The target is acyl-coenzyme A thioesterase 13 from Trebouxiophyceae.

Target sequence: MGTPEAGKLFLEALTGSGLEDIDLDHAPNFDTVALHTIRDIKATDGRVTCVLPVEARVQNRYNTLHGGCIATLVDVVGSAALVTQSERSGVSLHMSVEYLRPALSGDDVFIDAQVVKVGGLIATINVDLTSMNTGALIAQGKHIKFLSSKDKGIPRTPLVKTRSKL

Starting minibinder sequence: HELTPEQQAALARLADAMSRFKEAAEPYDEGDASEEEEREFFSSRRDFQQAFHEFLAGPGNEELLDIFFDEQEEEDEDS

Folding the sequences together gives this model.
């Protein structure tokens, strides 16, 4: 059974949030390199929220939040929300992202991931991104995952040197 | 209330693709998969994802997803 604490630990471990002086040359994966500045992770049953500052590392050439980073947030924070309700990791079947407004350099983006349903085989998660500076909806994501019988994905209680596996 | 023949065929294809992937995933998840089993795992995953997308694209089919997956879970309980 998943728990809010497991969801929070999952996101912290995957992104490296809260660690000082992360050595990016030894970061275990893309999620750490891209998202280590995530802060204010909060988890409840079926919901994970956090904040991403729009700093240069996550920007596109127009100095707004990179569309690829937005998609990564939908995937990763949505997965953390699923972990609050399920011990089984999922395989992505479908992910859609609607890009509605840019998030500008210097904005803080609030990410709100909520599980819509956890069935025996499939889970659906919605993820909204909003600007904390303006209240505007930046993007909306939907993630449909097929629940495997065993957890072969990212560890839920990671160690400093544990690497992710598919 | 009744499924169209097109919906029935799409659900049958989705069920077949899902069953193939579930069978392929067992040896892969155990970590002892041969190269052939590993190729089957990824091939069946791709085919399942494709069958899912094709089904989801049909009008009104998104609403059938909960029913379909709930029914498939009940079938698996007789293992």
């Amino acid at each position: 059974m998943g728990t809010p604490e497991a969801g929070k630990l999952f996101l912290e471990a995957l992104t490296g949030s809260g660690l000082e002086d992360i050595d990016l040359d030894h970061a275990p994966n893309f999620d750490t390199v891209a998202l280590h500045t995530i802060r204010d992770i909060k988890a409840t049953d079926g919901r994970v929220t956090c904040v991403l500052p729009v700093e240069a590392r996550v920007q596109n050439r127009y100095n707004t939040l990179h569309g690829g980073c937005i998609a990564t947030l939908v995937d990763v924070v949505g997965s953390a929300a699923l972990v609050t309700q399920s011990e089984r990791s999922g395989v992505s079947l479908h992910m859609s992202v609607e890009y509605l407004r840019p998030a500008l350099s210097g904005d803080d983006v609030f990410i709100d991931a909520q599980v819509v349903k956890v069935g025996g085989l499939i889970a659906t998660i919605n993820v909204d991104l909003t600007s904390m500076n303006t209240g505007a909806l930046i993007a909306q994501g939907k993630h449909i995952k097929f629940l495997s019988s065993k957890d072969k994905g990212i560890p839920r209680t990671p160690l400093v040197k544990t690497r992710s596996k598919l | 209330h009744e499924l169209t023949p097109e919906q029935q065929a799409a659900l049958a294809r989705l069920a077949d693709a899902m069953s193939r992937f579930k069978e392929a995933a067992e040896p892969y998840d155990e970590g002892d998969a041969s190269e052939e089993e590993e190729r089957e795992f990824f091939s069946s995953r791709r085919d399942f994802q494709q069958a899912f997308h094709e089904f989801l694209a049909g009008p009104g089919n998104e609403e059938l997803l909960d029913i379909f997956f709930d029914e498939q879970e009940e079938e698996d309980e007789d293992s």

The structures and binding effects described here, however plausible, are computed rather than measured.

With Ala25Glu and Glu73Ala applied to the starting binder, binding is predicted to be enhanced. In helix 1, Ala25 has no steady contact, whereas Glu25 hydrogen-bonds to target Ser148. Nearby, binder Glu26 and Asp29 gain salt bridges to target Lys150 and Lys152, respectively, suggesting that acidic groups suit this lysine-rich loop. In helix 3, Ala73 gives up a hydrogen bond to the backbone of target Gly120 but still rests against Gly120 and Leu121. Both changes are kept, and this variant becomes the parent sequence on which further changes are made.

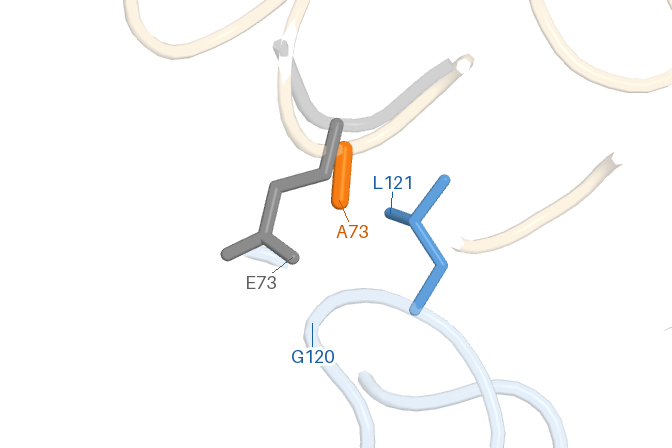
Glu73Ala beside target Gly120 and Leu121, with the old side chain gray, the new one orange and target residues blue. Only one of the repeated predictions is pictured each time, with dashes for its possible hydrogen bonds; a bond that most other predictions lack is treated as absent in the text.

Ala10Gly, His53Asn and Phe69Met together leave the binder's modelled hold tighter than that of the parent sequence. In helix 2, Asn53 keeps the hydrogen bond to the backbone of target Leu93 and adds one to His94. In helix 3, Met69 stays against target Leu121 and Ile122 but does not reach Phe146 as the ring did. Binder position 10 has no steady contact either way. The added hydrogen bond may contribute, although no change is isolated. All three are carried forward.

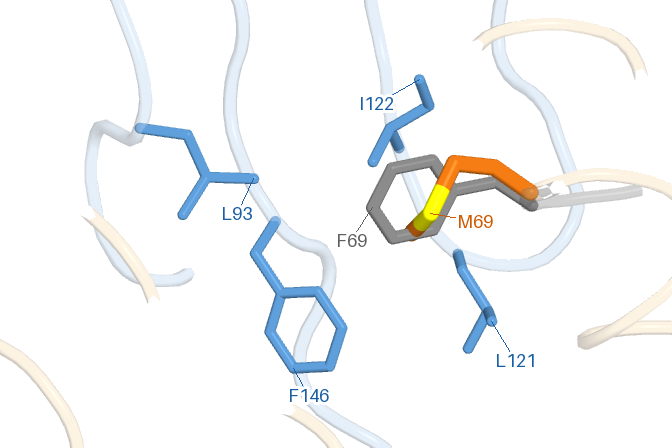
Phe69Met with target Leu93, Leu121, Ile122 and Phe146.

Following Gln49Ile and Asp66Ile, the binder is expected to bind less tightly. Ile49 in helix 2 still touches target Leu93, but its hydrocarbon side chain cannot reproduce glutamine's hydrogen bond to the target Ser92 backbone. Ile66 in helix 3 trades a salt bridge with target Lys117 for contact with Ile122, and binder Glu25 loses a salt bridge to target Lys152. Nonpolar contact apparently does not repay these polar losses, and the parent sequence stays.

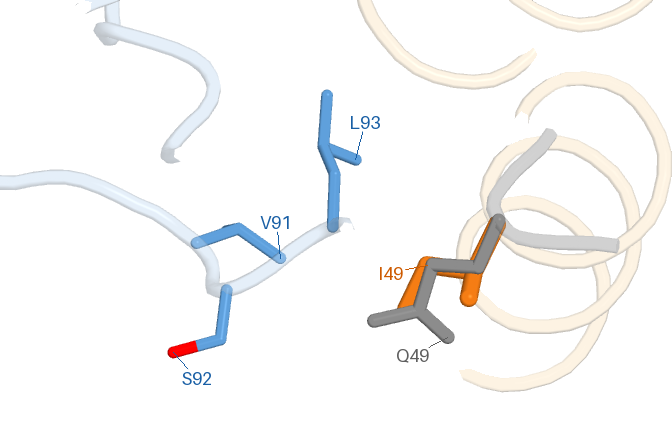
Gln49Ile with target Val91, Ser92 and Leu93.

The variant carrying Phe52Asn and Glu62Ile looks like a large step backward in predicted binding. Phe52 in helix 2 lies across the target's strands at Leu93, His94 and Ile144, while the smaller Asn52 reaches only Leu93. It hydrogen-bonds to that residue's backbone, but binder Asn53 stops doing so. Ile62 in helix 3 touches target Ile144 at the cost of a salt bridge to Lys142. Losing the ring, the charge pair or both could explain the drop, and neither change is kept.

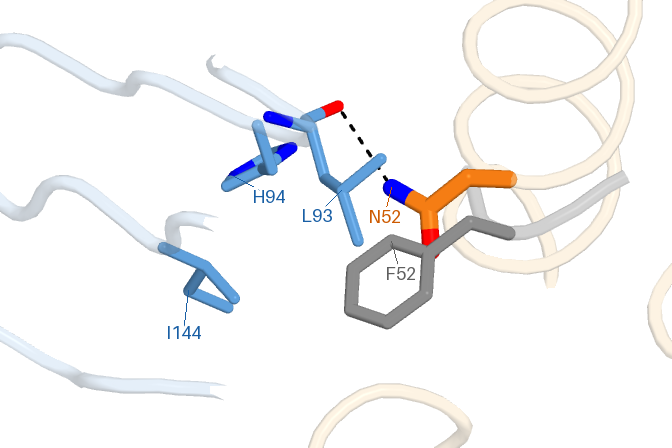
Phe52Asn with target Leu93, His94 and Ile144.

For Phe21Trp with Lys22Glu, the computed effect on binding is unfavorable. Both original helix 1 residues contact target Phe146. Trp21 preserves that contact, but Glu22 leaves it and only grazes target Lys150. Binder Glu25 and Asp29 lose salt bridges to target Lys152, and binder Arg45 parts from target Val91. A new hydrogen bond from binder Asp70 to the target Gly120 backbone appears insufficient to compensate, and the variant is dropped.

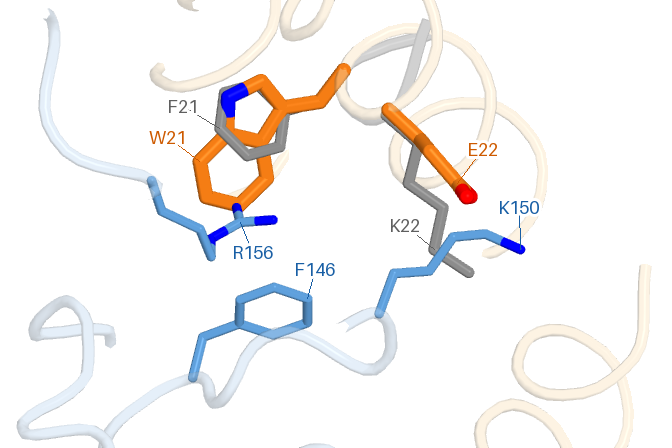
Phe21Trp and Lys22Glu near target Phe146, Lys150 and Arg156, with the old binder laid onto the new pose.

With Phe48Leu and Asp66Glu applied, predicted binding is reduced. Leu48 in helix 2 meets target Leu93 and Phe146 just as phenylalanine does, though it offers less surface. Glu66 retains the negative charge yet loses the salt bridge to target Lys117 and finds no steady partner, which suggests that side-chain length matters here as well as charge. The parent sequence is unchanged.

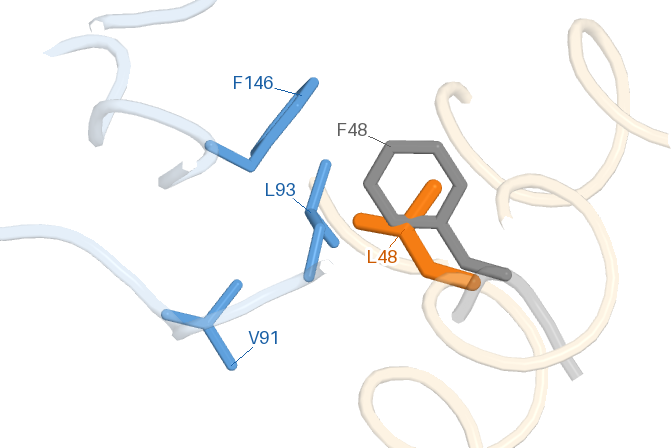
Phe48Leu with target Val91, Leu93 and Phe146.

Phe41Tyr and Gln49Arg, both in helix 2, leave the predicted hold on the target tighter. Arg49, unlike the earlier isoleucine, can donate hydrogen bonds, and it preserves both the bond to the target Ser92 backbone and the contact with Leu93. Tyr41 just brushes target Val91, where Phe41 has no steady contact. Binder Glu25 settles against target Ser148 but loses its salt bridge to Lys152. These small shifts do not clearly explain the gain. Both changes enter the parent sequence.

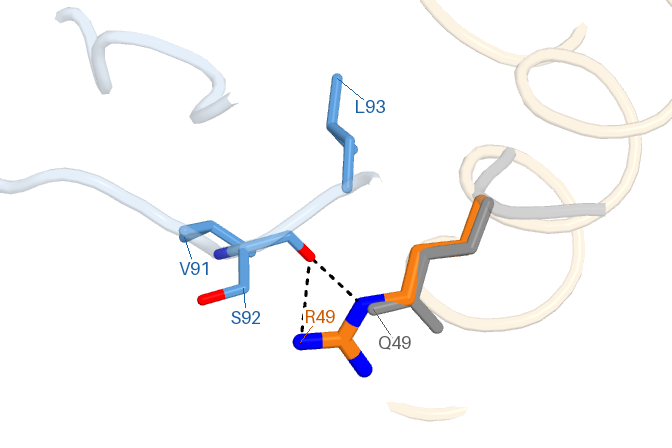
Gln49Arg with target Val91, Ser92 and Leu93.

Following Asp29Glu and Arg45Leu, the binder is predicted to bind more tightly. In the parent sequence, Asp29 touches target Lys150 and Lys152 without a salt bridge, whereas the longer Glu29 forms one with Lys152. Leu45 in helix 2 keeps the contact with target Val91, plausibly a better match for valine than charged arginine, and binder Phe21 now reaches that valine too. Either change may help, and both are retained.

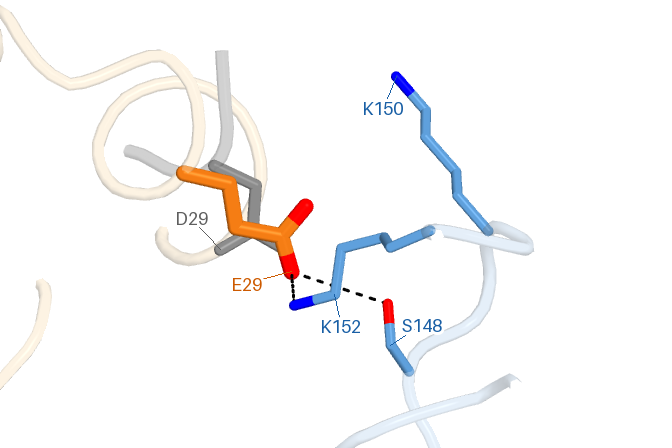
Asp29Glu with target Ser148, Lys150 and Lys152.

Pairing Phe52Asn with Asp76Asn looks like a major setback for modelled binding. Asn52 holds on to target Leu93 but loses Ile144, while position 76, late in helix 3, only skims target Leu121 before and after. Because Phe52Asn now accompanies a large drop with two different partner changes, loss of the aromatic ring is the likeliest cause. The variant is set aside.

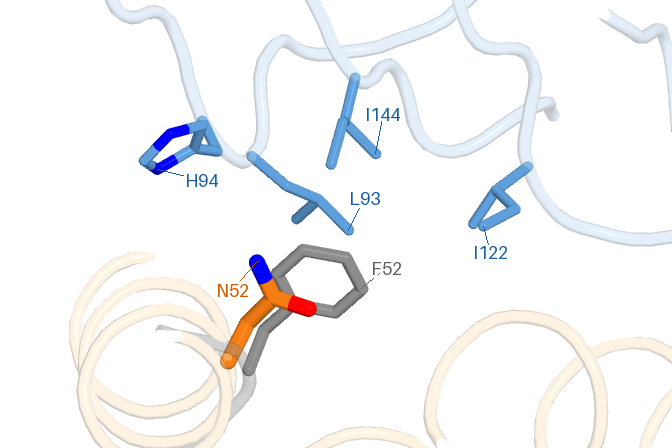
Phe52Asn with target Leu93, His94, Ile122 and Ile144.

The predicted effect of Phe52Ile with Leu56Val is unfavorable. Ile52 is hydrophobic, yet it too contacts target Leu93 without reaching Ile144, so nonpolar character alone seems not to replace the ring's span. Val56 in helix 2 maintains leucine's contact with target His94. Binder Glu29 moves against target Lys150 and loses its salt bridge to Lys152. Neither change is adopted.

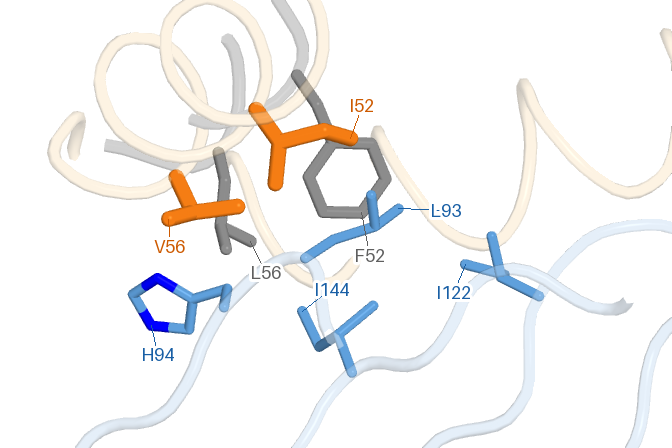
Phe52Ile and Leu56Val with target Leu93, His94, Ile122 and Ile144.

With Asn53Ile and Met69Ile applied, binding is expected to be greatly reduced. Ile53 cannot make asparagine's hydrogen bonds to the target Leu93 backbone and His94, and is left in faint contact with His94. The branched Ile69 keeps target Ile122 but exchanges Leu121 for Lys117. Binder Ala73 lifts away from target Gly120 and Leu121, and binder Glu29 loses its salt bridge. The spread of these effects suggests that the binder sits differently, and the parent sequence stands.

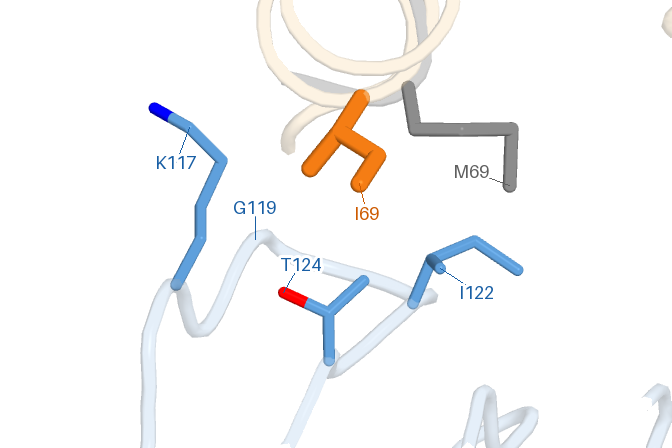
Met69Ile near target Lys117, Gly119, Ile122 and Thr124, with the old binder laid onto the new pose.

Tyr41Asn and Ala73Val leave the computed hold far looser than that of the parent sequence. Asn41 loses tyrosine's marginal contact with target Val91, and Val73 touches target Gly120 and Leu121 as alanine does. The contacts do not account for so large a loss. Both new residues are generally poorer helix formers than those they replace, which may play a part. Both changes are discarded.

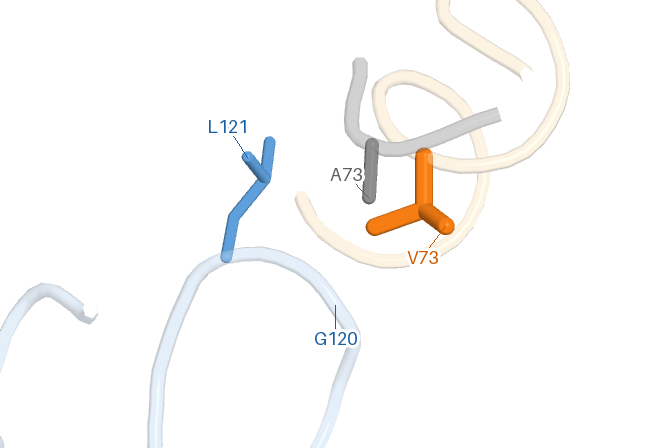
Ala73Val with target Gly120 and Leu121.

Following Phe21Ile and Asp66Tyr, the binder is predicted to bind much less tightly. Ile21 keeps target Phe146 but loses Val91, and binder Met18 and Lys22 both come away from target Phe146. Tyr66 leans on target Ile122 instead of pairing with Lys117, while binder Glu29 swaps its salt bridge to target Lys152 for a hydrogen bond to Ser149. Thinner cover of the target's aromatic ring and the lost charge pairs probably both matter. The variant is not kept.

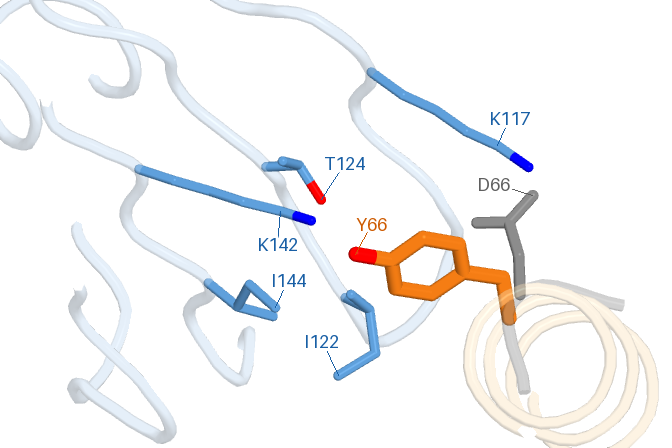
Asp66Tyr with target Lys117, Ile122, Thr124, Lys142 and Ile144.

The variant with Met18Leu, Asp76Met and Ser79Asn looks like an improvement in predicted binding. Leu18 in helix 1 preserves the contacts with target Leu121 and Phe146. Met76 lies against target Leu121, which aspartate scarcely reaches, and may thereby extend the hydrophobic interface. The binder's terminal residue 79 has no steady contact in either form. Elsewhere, binder Phe52 gains target Ile122 and binder Glu25 hydrogen-bonds to the target Ser149 backbone, although binder Phe21 loses target Val91. All three changes join the parent sequence.

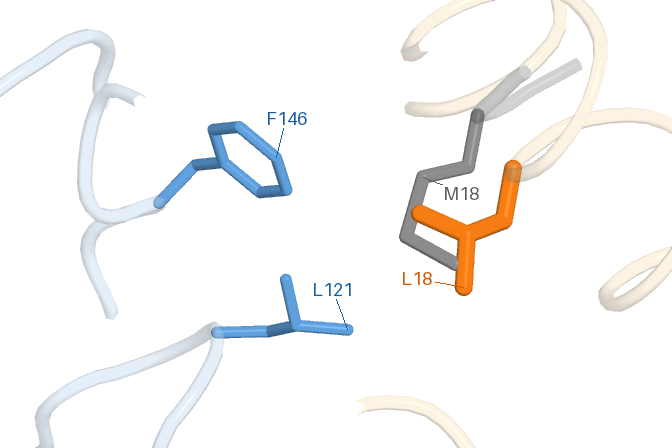
Met18Leu with target Leu121 and Phe146.

For Asp66His, Ile67Glu and Met69Phe, all in helix 3, the modelled effect on binding is unfavorable. His66 loses the salt bridge to target Lys117 and only grazes Ile122 and Thr124. Binder position 67 makes no steady contact before or after. Phe69 meets target Leu121 and Ile122 as methionine does, but binder Phe52 no longer reaches Ile122. The broken salt bridge, shared by every replacement of Asp66, is a plausible cause. The parent sequence is retained.

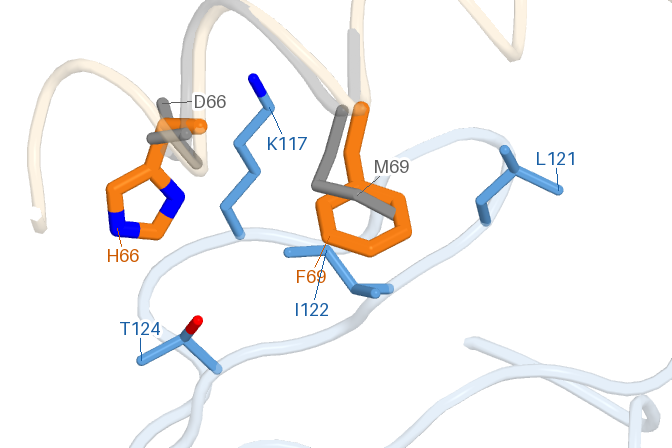
Met69Phe and Asp66His with target Lys117, Leu121, Ile122 and Thr124.

With Leu18Lys and Phe52Arg applied, predicted binding is sharply reduced. In the parent sequence, Leu18 covers target Leu121 and Phe146, and Phe52 covers target Leu93, Ile122 and Ile144. The variant cannot be placed reliably on the target, so its contacts are unknown. Burying positive charges against these nonpolar residues is probably costly, and neither change is kept.

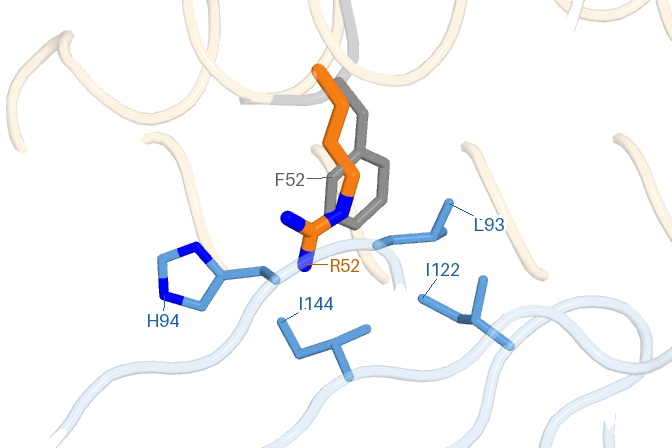
Phe52Arg near target Leu93, His94, Ile122 and Ile144, with the variant laid onto the earlier design's pose.

The best design overall is the variant that introduces Met18Leu, Asp76Met and Ser79Asn. It also inherits Ala10Gly, Ala25Glu, Asp29Glu, Phe41Tyr, Arg45Leu, Gln49Arg, His53Asn, Phe69Met and Glu73Ala. Its predicted binding is far better than that of the starting binder, and its interface is modelled with confidence.

Final sequence: HELTPEQQAGLARLADALSRFKEAEEPYEEGDASEEEEREYFSSLRDFRQAFNEFLAGPGNEELLDIFMDEQAEEMEDN

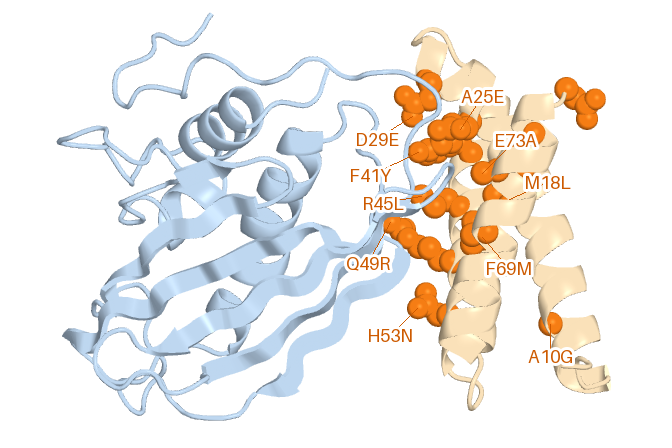
The whole final complex, with the target pale blue, the binder pale orange and side chains that differ from the start as orange spheres.

The predictions favor a binder with a hydrophobic center, although changes always come in groups and individual roles are therefore inferred. Binder Phe52 spans target Leu93, Ile122 and Ile144, while binder Leu18, Phe21 and Phe48 surround target Phe146. Binder Met69, Ala73 and Met76 supply nonpolar contact around target Leu121, and binder Leu45 and Leu56 meet target Val91 and His94, respectively.

Around that center, the predictions favor hydrogen-bonding side chains at binder positions 49 and 53, here arginine and asparagine, facing target Ser92 to His94. They also favor acidic residues opposite the target's lysines: Glu29 for Lys152, Glu62 for Lys142, and Asp66 and Asp70 for Lys117, with binder Glu25 bonding to the backbone of target Ser149. The changes they argue against are smaller, polar or charged replacements for Phe52, smaller aliphatic residues in place of the rings at 21 and 48, isoleucine at the polar contact sites, beta-branched residues at 69 and 73, and every tested substitute for Asp66, even glutamate.